Editing a minibinder against Coemansia BLOC-1 subunit 1

The target is subunit 1 of biogenesis of lysosome-related organelles complex 1 (BLOC-1) from the fungus Coemansia. Its binding site is a long, mostly helical surface that mixes aromatic and aliphatic patches with charged side chains.

Target sequence, possibly a single domain of the protein: MNVFHPLIGDPTTNTSPSSNNSTNGHDLFVATAAQETAIQVAATFIQNQQHEVVARLMRYRDHYTAEIDRQNERIVEINHAMATFGQTAGASDSKRRAIEVLGASLVDAKRCIDDAQLAKTRLELELAQWVSNAKKSGEDS

Starting minibinder, 63 residues: MNPFPPASDSSLEQREAAYEQYLERRNQPFASSISSIISILEADGDDGEEPLALLRRMARRAA

The predicted pose of the binder on its target:
């Protein structure tokens, strides 16, 4: 509410400062104009900062989305490899060990998906909060 | 525009660090595991099998 008391020309509710304003009216006009310019520059800077934060959060959300897709493709490959080992007869120790390692890799890929999904959900909630805050600022102005 | 987004936002820094930690965990055990299987199968003379060719393809994609 410091946009100034440009309300000075509005002697409405409280003590009227009218007795002293003629000398200061010119200075208040100049200060009001300079203050308006500074406010516009600050508002532009804040908008640019918010845009940069949102853009970076969106990039990380997209990174996690791509990682989830990549891990799902990896799971398909792992399952295919394990099935192929099961079909090539010969229960050699090497094939048994390969299946065991692939099974552990499958568990790890599923863990990576869970981790990435949790991180992605957290980013989506933060992005929603940023959008909500931007709407409040626009509506209140 | 500032090429270094406001580092004063500690939440963004936390998200960047979390992504780097995810990347570090994501590929190390998989790539090592596939390479170790390939080495074991090659040492046993199980080359030319379809499973080995599949593993070699997976290793290239993981690199």
């Amino acid at each position: 509410m410091n946009v100034f008391h440009p309300l000075i020309g509005d002697p409405t509710t409280n003590t009227s400062p009218s007795s002293n304003n003629s000398t200061n009216g010119h200075d208040l006009f100049v200060a009001t104009a300079a203050q308006e310019t500074a406010i516009q520059v600050a508002a532009t800077f804040i908008q640019n900062q918010q845009h940069e934060v949102v853009a970076r959060l969106m990039r990380y959300r997209d990174h996690y989305t791509a990682e989830i897709d990549r891990q799902n493709e990896r799971i398909v490959e792992i399952n295919h490899a394990m099935a192929t080992f099961g079909q090539t007869a010969g229960a050699s120790d090497s094939k048994r060990r390969a299946i065991e390692v692939l099974g552990a890799s499958l568990v790890d890929a599923k863990r990576c998906i869970d981790d990435a999904q949790l991180a992605k959900t957290r980013l989506e909630l933060e992005l929603a909060q940023w959008v909500s805050n931007a709407k409040k600022s626009g509506e209140d102005s | 525009m500032n090429p270094f987004p406001p580092a004063s936002d500690s939440s963004l820094e936390q998200r960047e660090a979390a992504y780097e930690q995810y990347l570090e965990r994501r590929n190390q055990p998989f790539a090592s595991s596939i390479s170790s299987i390939i080495s074991i199968l090659e040492a046993d003379g199980d080359d030319g099998e379809e499973p080995l060719a599949l593993l070699r393809r997976m290793a290239r994609r993981a690199a």

Nothing here has been measured: all structures and outcomes are computed predictions. The binder's first helix runs from target Arg56 and Tyr60, past Glu67 and Arg74, to Ser94. Its second helix returns along target Phe85, Ala81 and Glu77. Each design is made from the incumbent, the best sequence so far, and compared with it.

The first design combines R26E, D44S and A62G and is predicted to bind worse. Binder Arg26 forms a salt bridge with target Glu67, whereas Glu26 pairs with target Arg111. Binder Ser44 keeps the hydrogen bond to target Ser94 but not the packing, and Gly62 loses a glancing contact with target Arg74. The charge reversal is a plausible cost, but it is not tested alone.

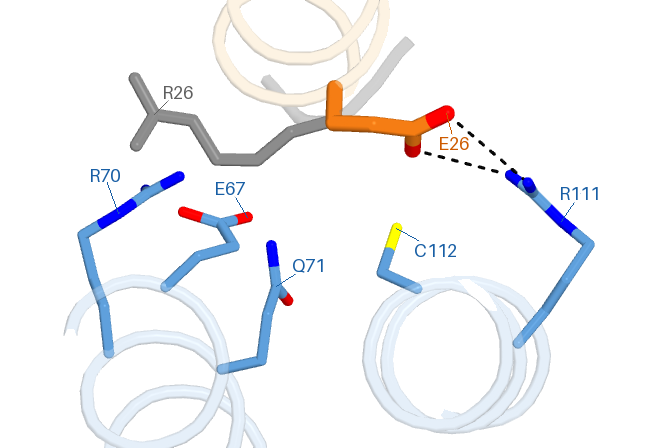
R26E near target Glu67, Arg70 and Arg111, with the old side chain gray, the new one orange and target residues blue. The close-ups each come from a single predicted structure, whose polar contacts are dashed; some don't hold up in repeat predictions, and the text doesn't count them.

E16D, Y19M and L23Q, all in the first helix, are predicted to be tolerated, with no gain. Binder Asp16 retains the salt bridge to target Arg56, Met19 covers target Tyr60, His63 and Tyr64 as the tyrosine does, and binder Gln23 stays peripheral. Keeping the charge and the hydrophobic cover appears sufficient. The starting sequence remains the incumbent.

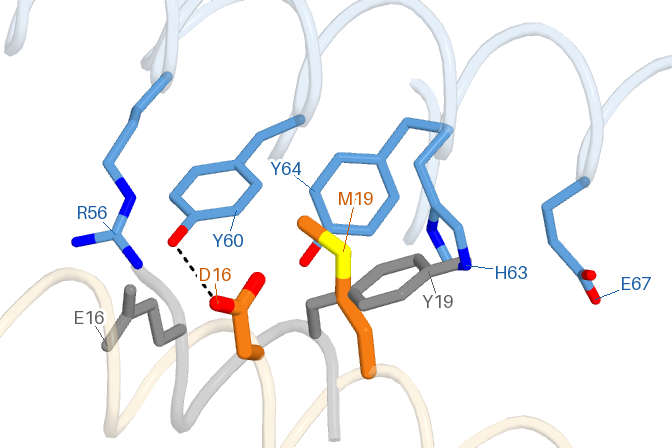
Y19M and E16D beside target Arg56, Tyr60, His63 and Tyr64.

The calculation disfavors Y22D, R25Q and N27F. Binder Tyr22 lies across target Tyr64, Glu67, Cys112, Asp115 and Ala116, of which the small aspartate reaches only Tyr64. Binder Gln25 gives up the salt bridge to target Asp115, binder Phe27 finds no partner, and the pose shifts. An acid probably fits poorly between two target carboxylates.

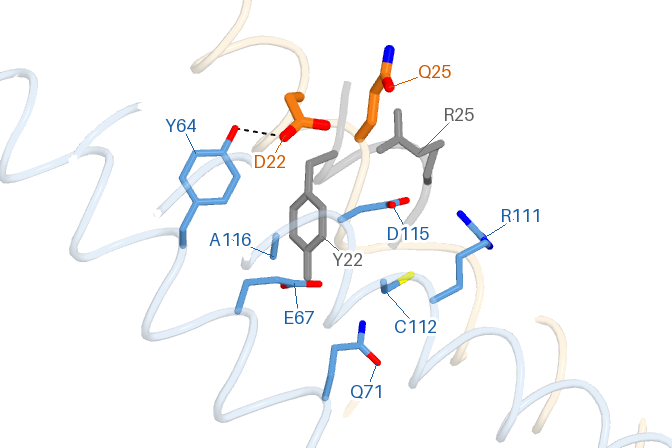
Y22D and R25Q with target Tyr64, Glu67, Arg111 and Asp115.

I40P, late in the first helix, is predicted to bind better. Binder Ile40 rests against target Ser94, which the proline only grazes, while binder Asp47 gains a contact with target Phe85. Proline usually strains a helix, and these contacts do not clearly explain the gain. The edit is carried forward in the new incumbent.

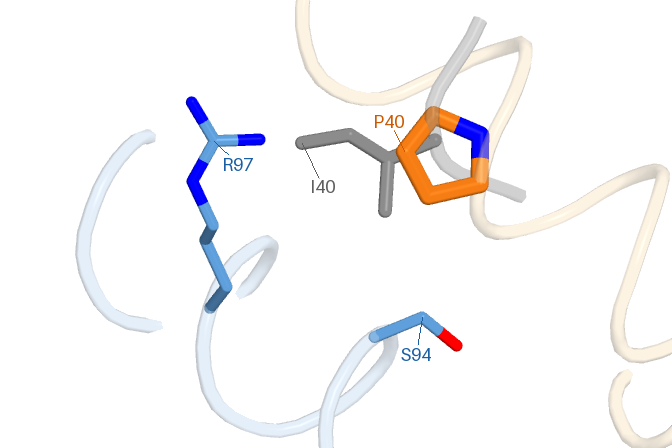
I40P next to target Ser94 and Arg97.

E16R, R26Y and L55I together are predicted to be severely damaging. The binder can no longer be placed reliably, so only the old contacts offer clues. The edits remove both the acid that pairs with target Arg56 and the base that pairs with target Glu67, and they reshape the side chain lying against target Phe85 and Leu102. Any of these could contribute.

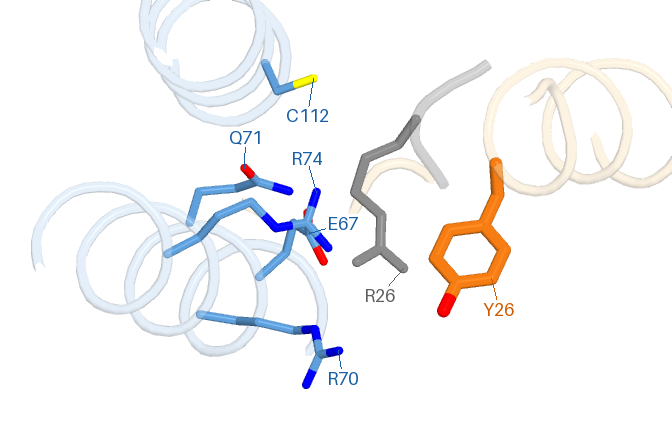
R26Y near target Glu67, Arg70 and Cys112, with the variant laid onto the earlier pose.

A62I, near the binder's C-terminus, is computed to be unfavorable. The alanine brushes target Arg74, but the isoleucine makes no lasting contact, and binder Met58 loses its packing against target Ile78. A β-branched residue may unsettle the end of the second helix.

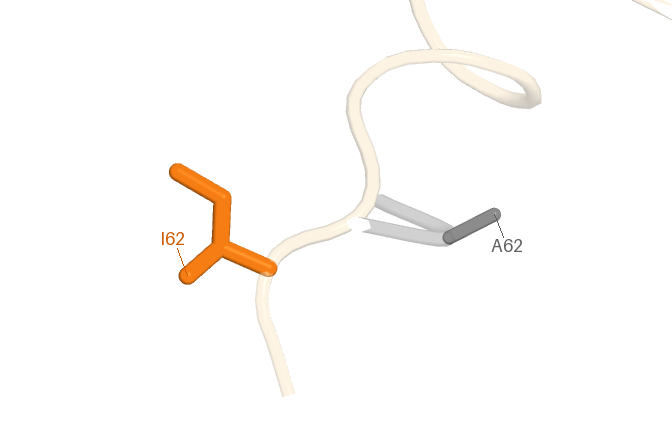
A62I, with the old binder laid onto the new pose.

D46E, in the loop between the helices, is computed to be neutral. The aspartate has no stable partner and the longer glutamate only just reaches target Ser92, so little changes at the interface. The edit is not kept.

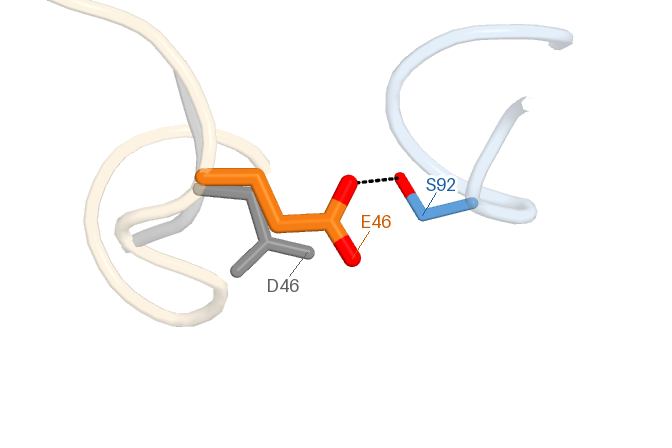
D46E beside target Ser92.

Y19F, F30Y and D47L are expected to enhance affinity greatly. Binder Phe19 stays against target Tyr60, His63 and Tyr64 and adds Glu67. Binder Tyr30 occupies the same patch as before, target Arg74, Ile78 and Ser105. In the loop, leucine replaces a charge beside target Phe85, a more natural match for that ring. Binder Asn2 and Pro3 also settle onto target Asp115, although binder Tyr22 and Arg26 lose some packing. No single edit can be credited, and all three join Pro40 in the incumbent.

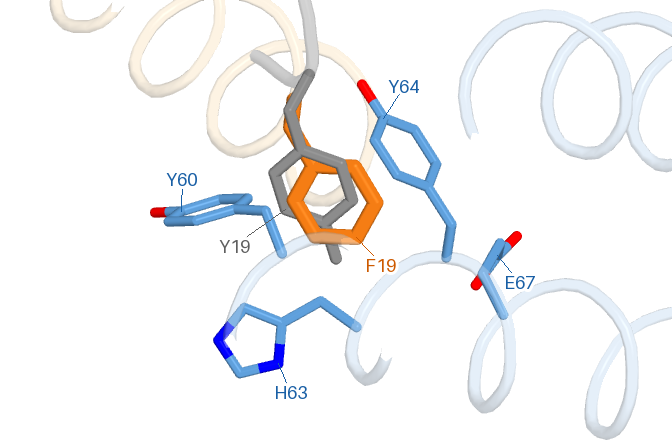
Y19F among target Tyr60, His63, Tyr64 and Glu67.

A design with E13W, Y22N and Y30W is predicted to bind far worse. Binder Trp13 trades a salt bridge to target Arg56 for broad packing around it, and binder Trp30 keeps the tyrosine's partners. Binder Asn22, however, lets go of target Glu67 and Cys112, and the pose moves. The added bulk apparently does not make up for what is lost.

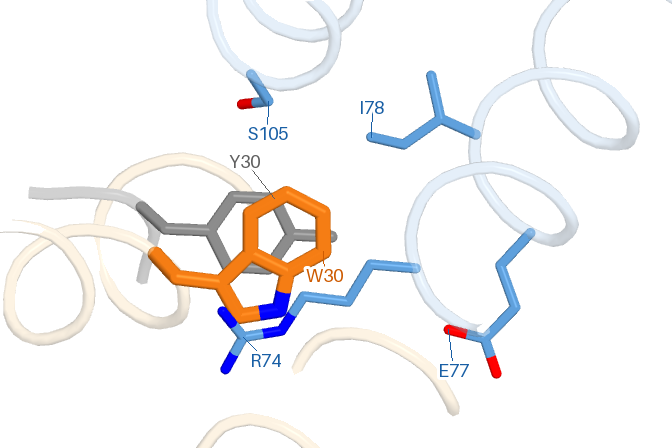
Y30W against target Arg74, Ile78 and Ser105.

S33Y, in the first helix, is strongly disfavored by the calculation. The serine skims target Val101 and Ser105, whereas the tyrosine presses on Val101, and the binder's distant N-terminus leaves target Asp115. There may be too little room for a ring without disturbing how the helix sits.

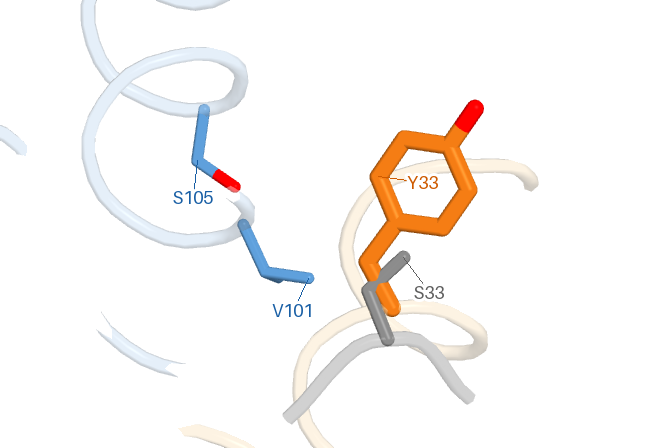
S33Y facing target Val101 and Ser105.

A7Y, in the N-terminal loop, is predicted to be tolerated. The ring turns a faint contact with target Glu126 into packing, while binder Asn2 loses its hydrogen bond to target Asp115. The two changes may offset each other, and the incumbent stands.

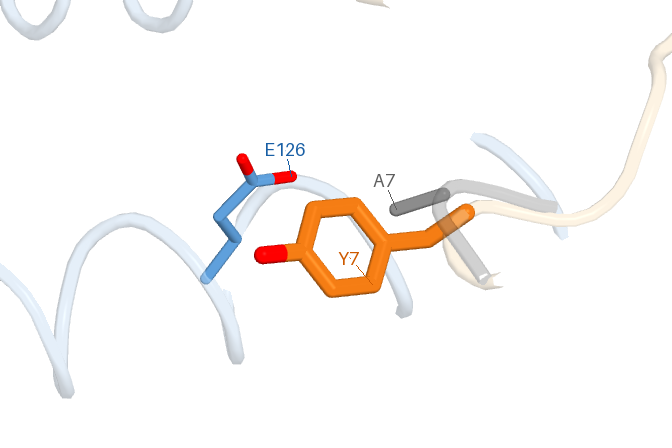
A7Y next to target Glu126.

L23V is expected to reduce affinity. Binder Leu23 sits at the edge of target Glu67 and Arg70, and valine packs more closely on Glu67. Binder Arg26 gains a salt bridge to target Asp108, but the N-terminal contacts with target Asp115 disappear. Glutamine was tolerated here alongside other edits, so valine's lower helix propensity is a likelier cause than a need for leucine.

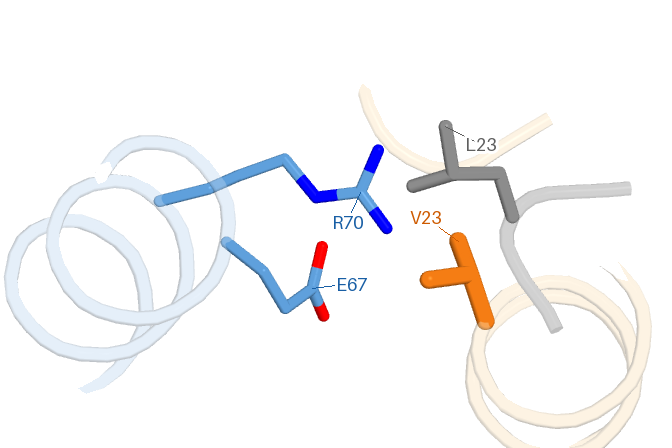
L23V near target Glu67 and Arg70.

P40I, which restores the original residue, leaves predicted binding about the same. The isoleucine lies against target Ser94 and Arg97, while binder Leu41 slips off target Ala98. Proline's earlier advantage is therefore not evident in this background, although Pro40 stays in the incumbent.

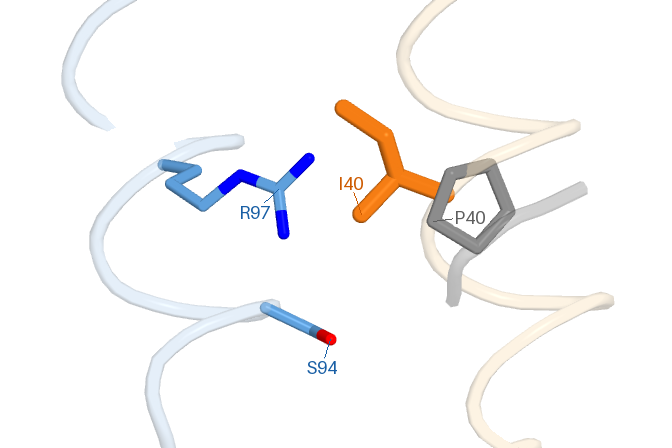
P40I with target Ser94 and Arg97.

Combining A7Y, E13D and P40I is computed to be highly unfavorable. Binder Tyr7 reaches target Val53 and hydrogen-bonds to target Glu126, binder Asp13 keeps the salt bridge to target Arg56, and binder Ile40 meets target Ser94. The N-terminal loop relocates, leaving target Asp115 and bringing binder Phe4 to target Gln50 and Asn133. A7Y and P40I are each tolerated alone, so the cause could be E13D or the combination.

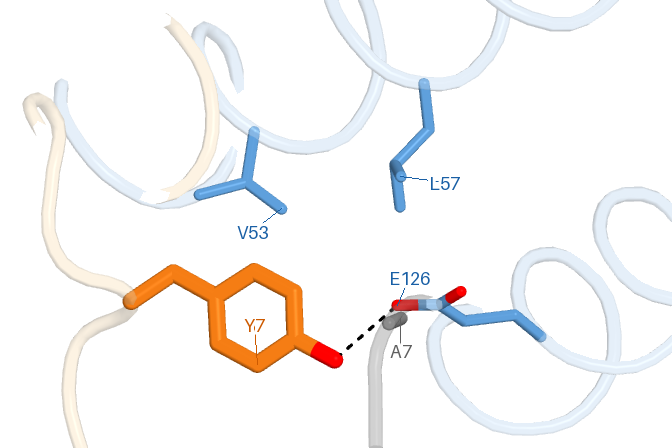
A7Y near target Val53, Leu57 and Glu126, with the old binder laid onto the new pose.

R15Q, E16P and P51V are predicted to bind much worse as a set. The two edits in the first helix remove salt bridges to target Glu126 and Arg56, respectively, and proline may also distort the backbone. In the second helix, Val51 extends the contact from target Thr84 to Phe85, seemingly too little to compensate.

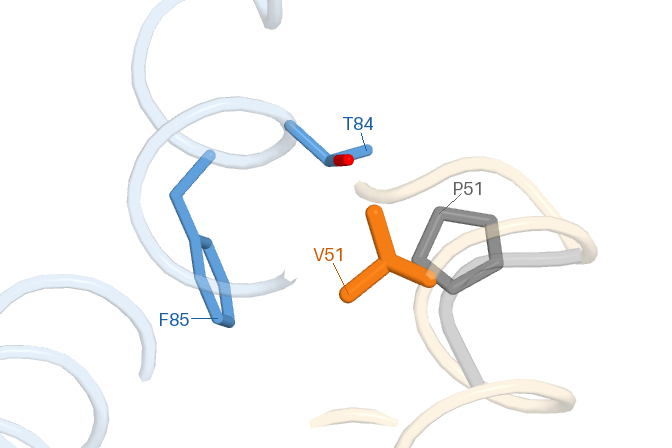
P51V beside target Thr84 and Phe85.

E20Q, L41P and D44A are expected to reduce affinity sharply. In the incumbent, binder Glu20 and Asp44 hydrogen-bond to target Tyr60 and Ser94, respectively, and binder Leu41 nestles among target Ser94, Lys95 and Ala98. None of the replacements holds a contact, and the pose shifts. Consecutive prolines at binder positions 40 and 41 may also unwind the helix end.

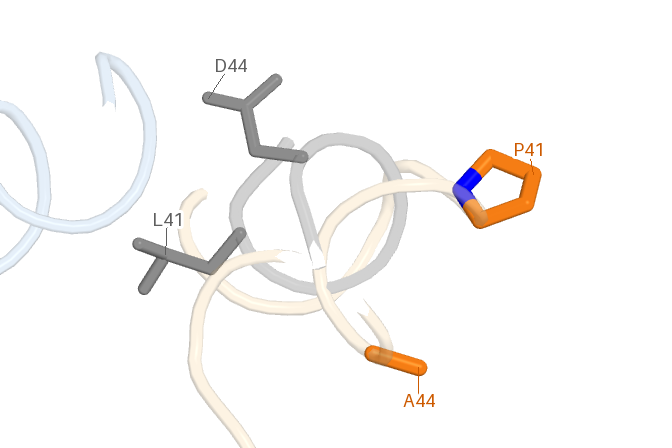
L41P and D44A, with the old binder laid onto the new pose.

F4D, in the N-terminal loop, is predicted to be damaging. Binder Phe4 covers target Tyr64, Asp115, Ala116 and Ala119, while the aspartate stays disengaged and binder Asn2 and Pro3 lose their hold too. This largely nonpolar patch, with an acid at its edge, probably suits a ring better than another negative charge.

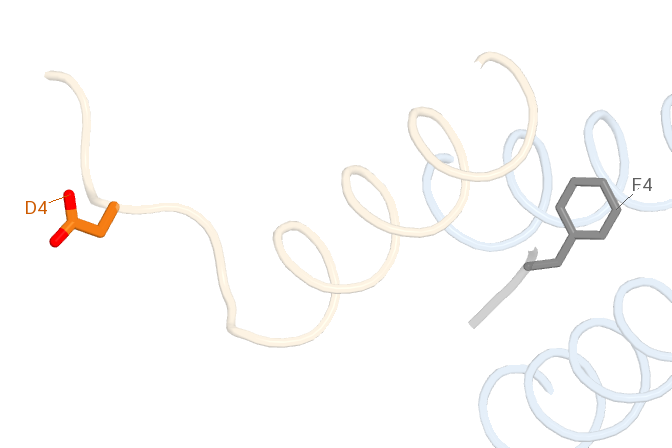
F4D, with the old binder laid onto the new pose.

The calculation strongly disfavors Y22H, Y30L and L55W. Binder His22 moves from target Glu67 and Cys112 to Tyr64, Asp115 and Ala116. Binder Leu30 loses the ring's contacts with target Arg74 and Ile78, and binder Trp55 spreads beyond target Phe85 to Ala98, Val101 and Leu102. With the whole pose displaced, the cost cannot be assigned to one edit.

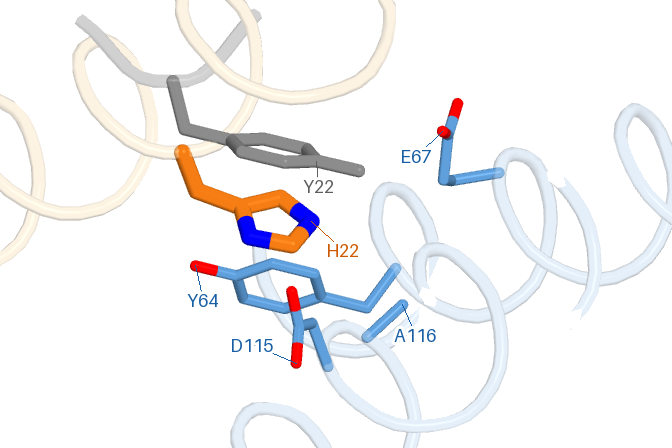
Y22H among target Tyr64, Glu67, Asp115 and Ala116, with the old binder laid onto the new pose.

L55N, in the second helix, is predicted to bind far worse. Binder Leu55 lies against target Phe85, and with asparagine no trustworthy binding arrangement emerges. The two side chains are similar in size, which suggests that nonpolar character matters here, for the interface, the binder's own fold or both.

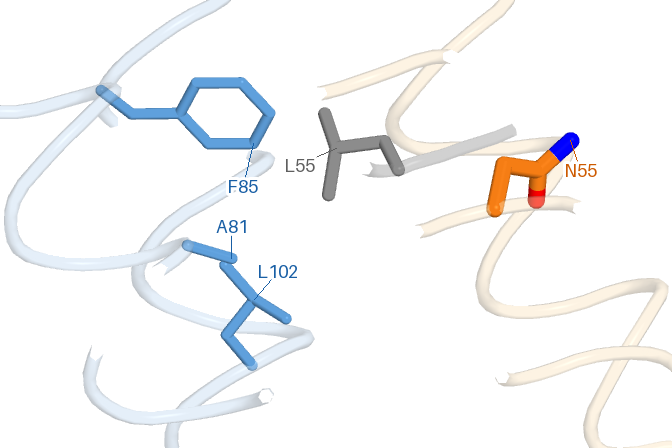
L55N with target Ala81, Phe85 and Leu102.

The best design overall carries Y19F, F30Y, I40P and D47L. It is predicted to bind far better than the starting sequence, and its interface is modelled with confidence.

Final sequence: MNPFPPASDSSLEQREAAFEQYLERRNQPYASSISSIISPLEADGDLGEEPLALLRRMARRAA

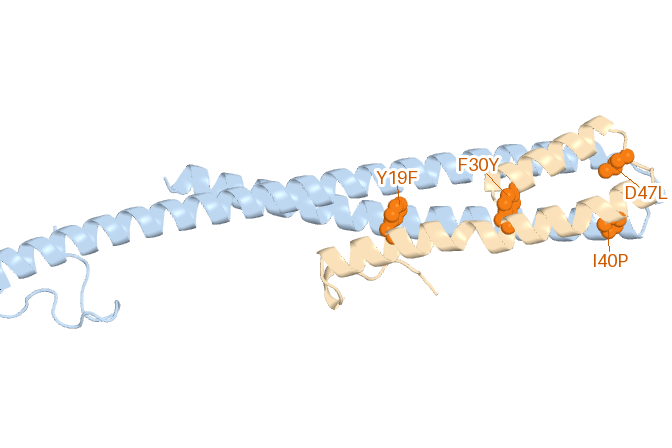
The final complex, with the target pale blue, the binder pale orange and the side chains that differ from the start as orange spheres.

For this target, the predictions favor a long strip of aromatic and aliphatic side chains. Binder Phe4, Phe19 and Tyr22 cover the region around target Tyr64, Glu67 and Cys112, and binder Tyr30 lies over target Arg74 and Ile78. Binder Ile37 and Leu41 follow the target helix from Ser94 to Leu102, while binder Leu47, Leu54, Leu55 and Met58 cover the target stretch from Glu77 to Phe85. Single edits support Phe4 and Leu55 most directly. The case for the others rests on combined edits or on contacts alone.

The favored designs also keep complementary charges: binder acids at 13 and 16 for target Arg56, binder Arg15 for target Glu126, and binder Arg26 for target Glu67. Binder positions 7, 40 and 46 allow some variation when edited singly. The predictions argue against an acid at 4, a bulky ring at 33, a polar residue at 55 and β-branching at 23 or 62, and less directly against replacing Tyr22 or putting proline at 16 or 41. Extra packing from a larger side chain is not by itself a sign of better predicted binding.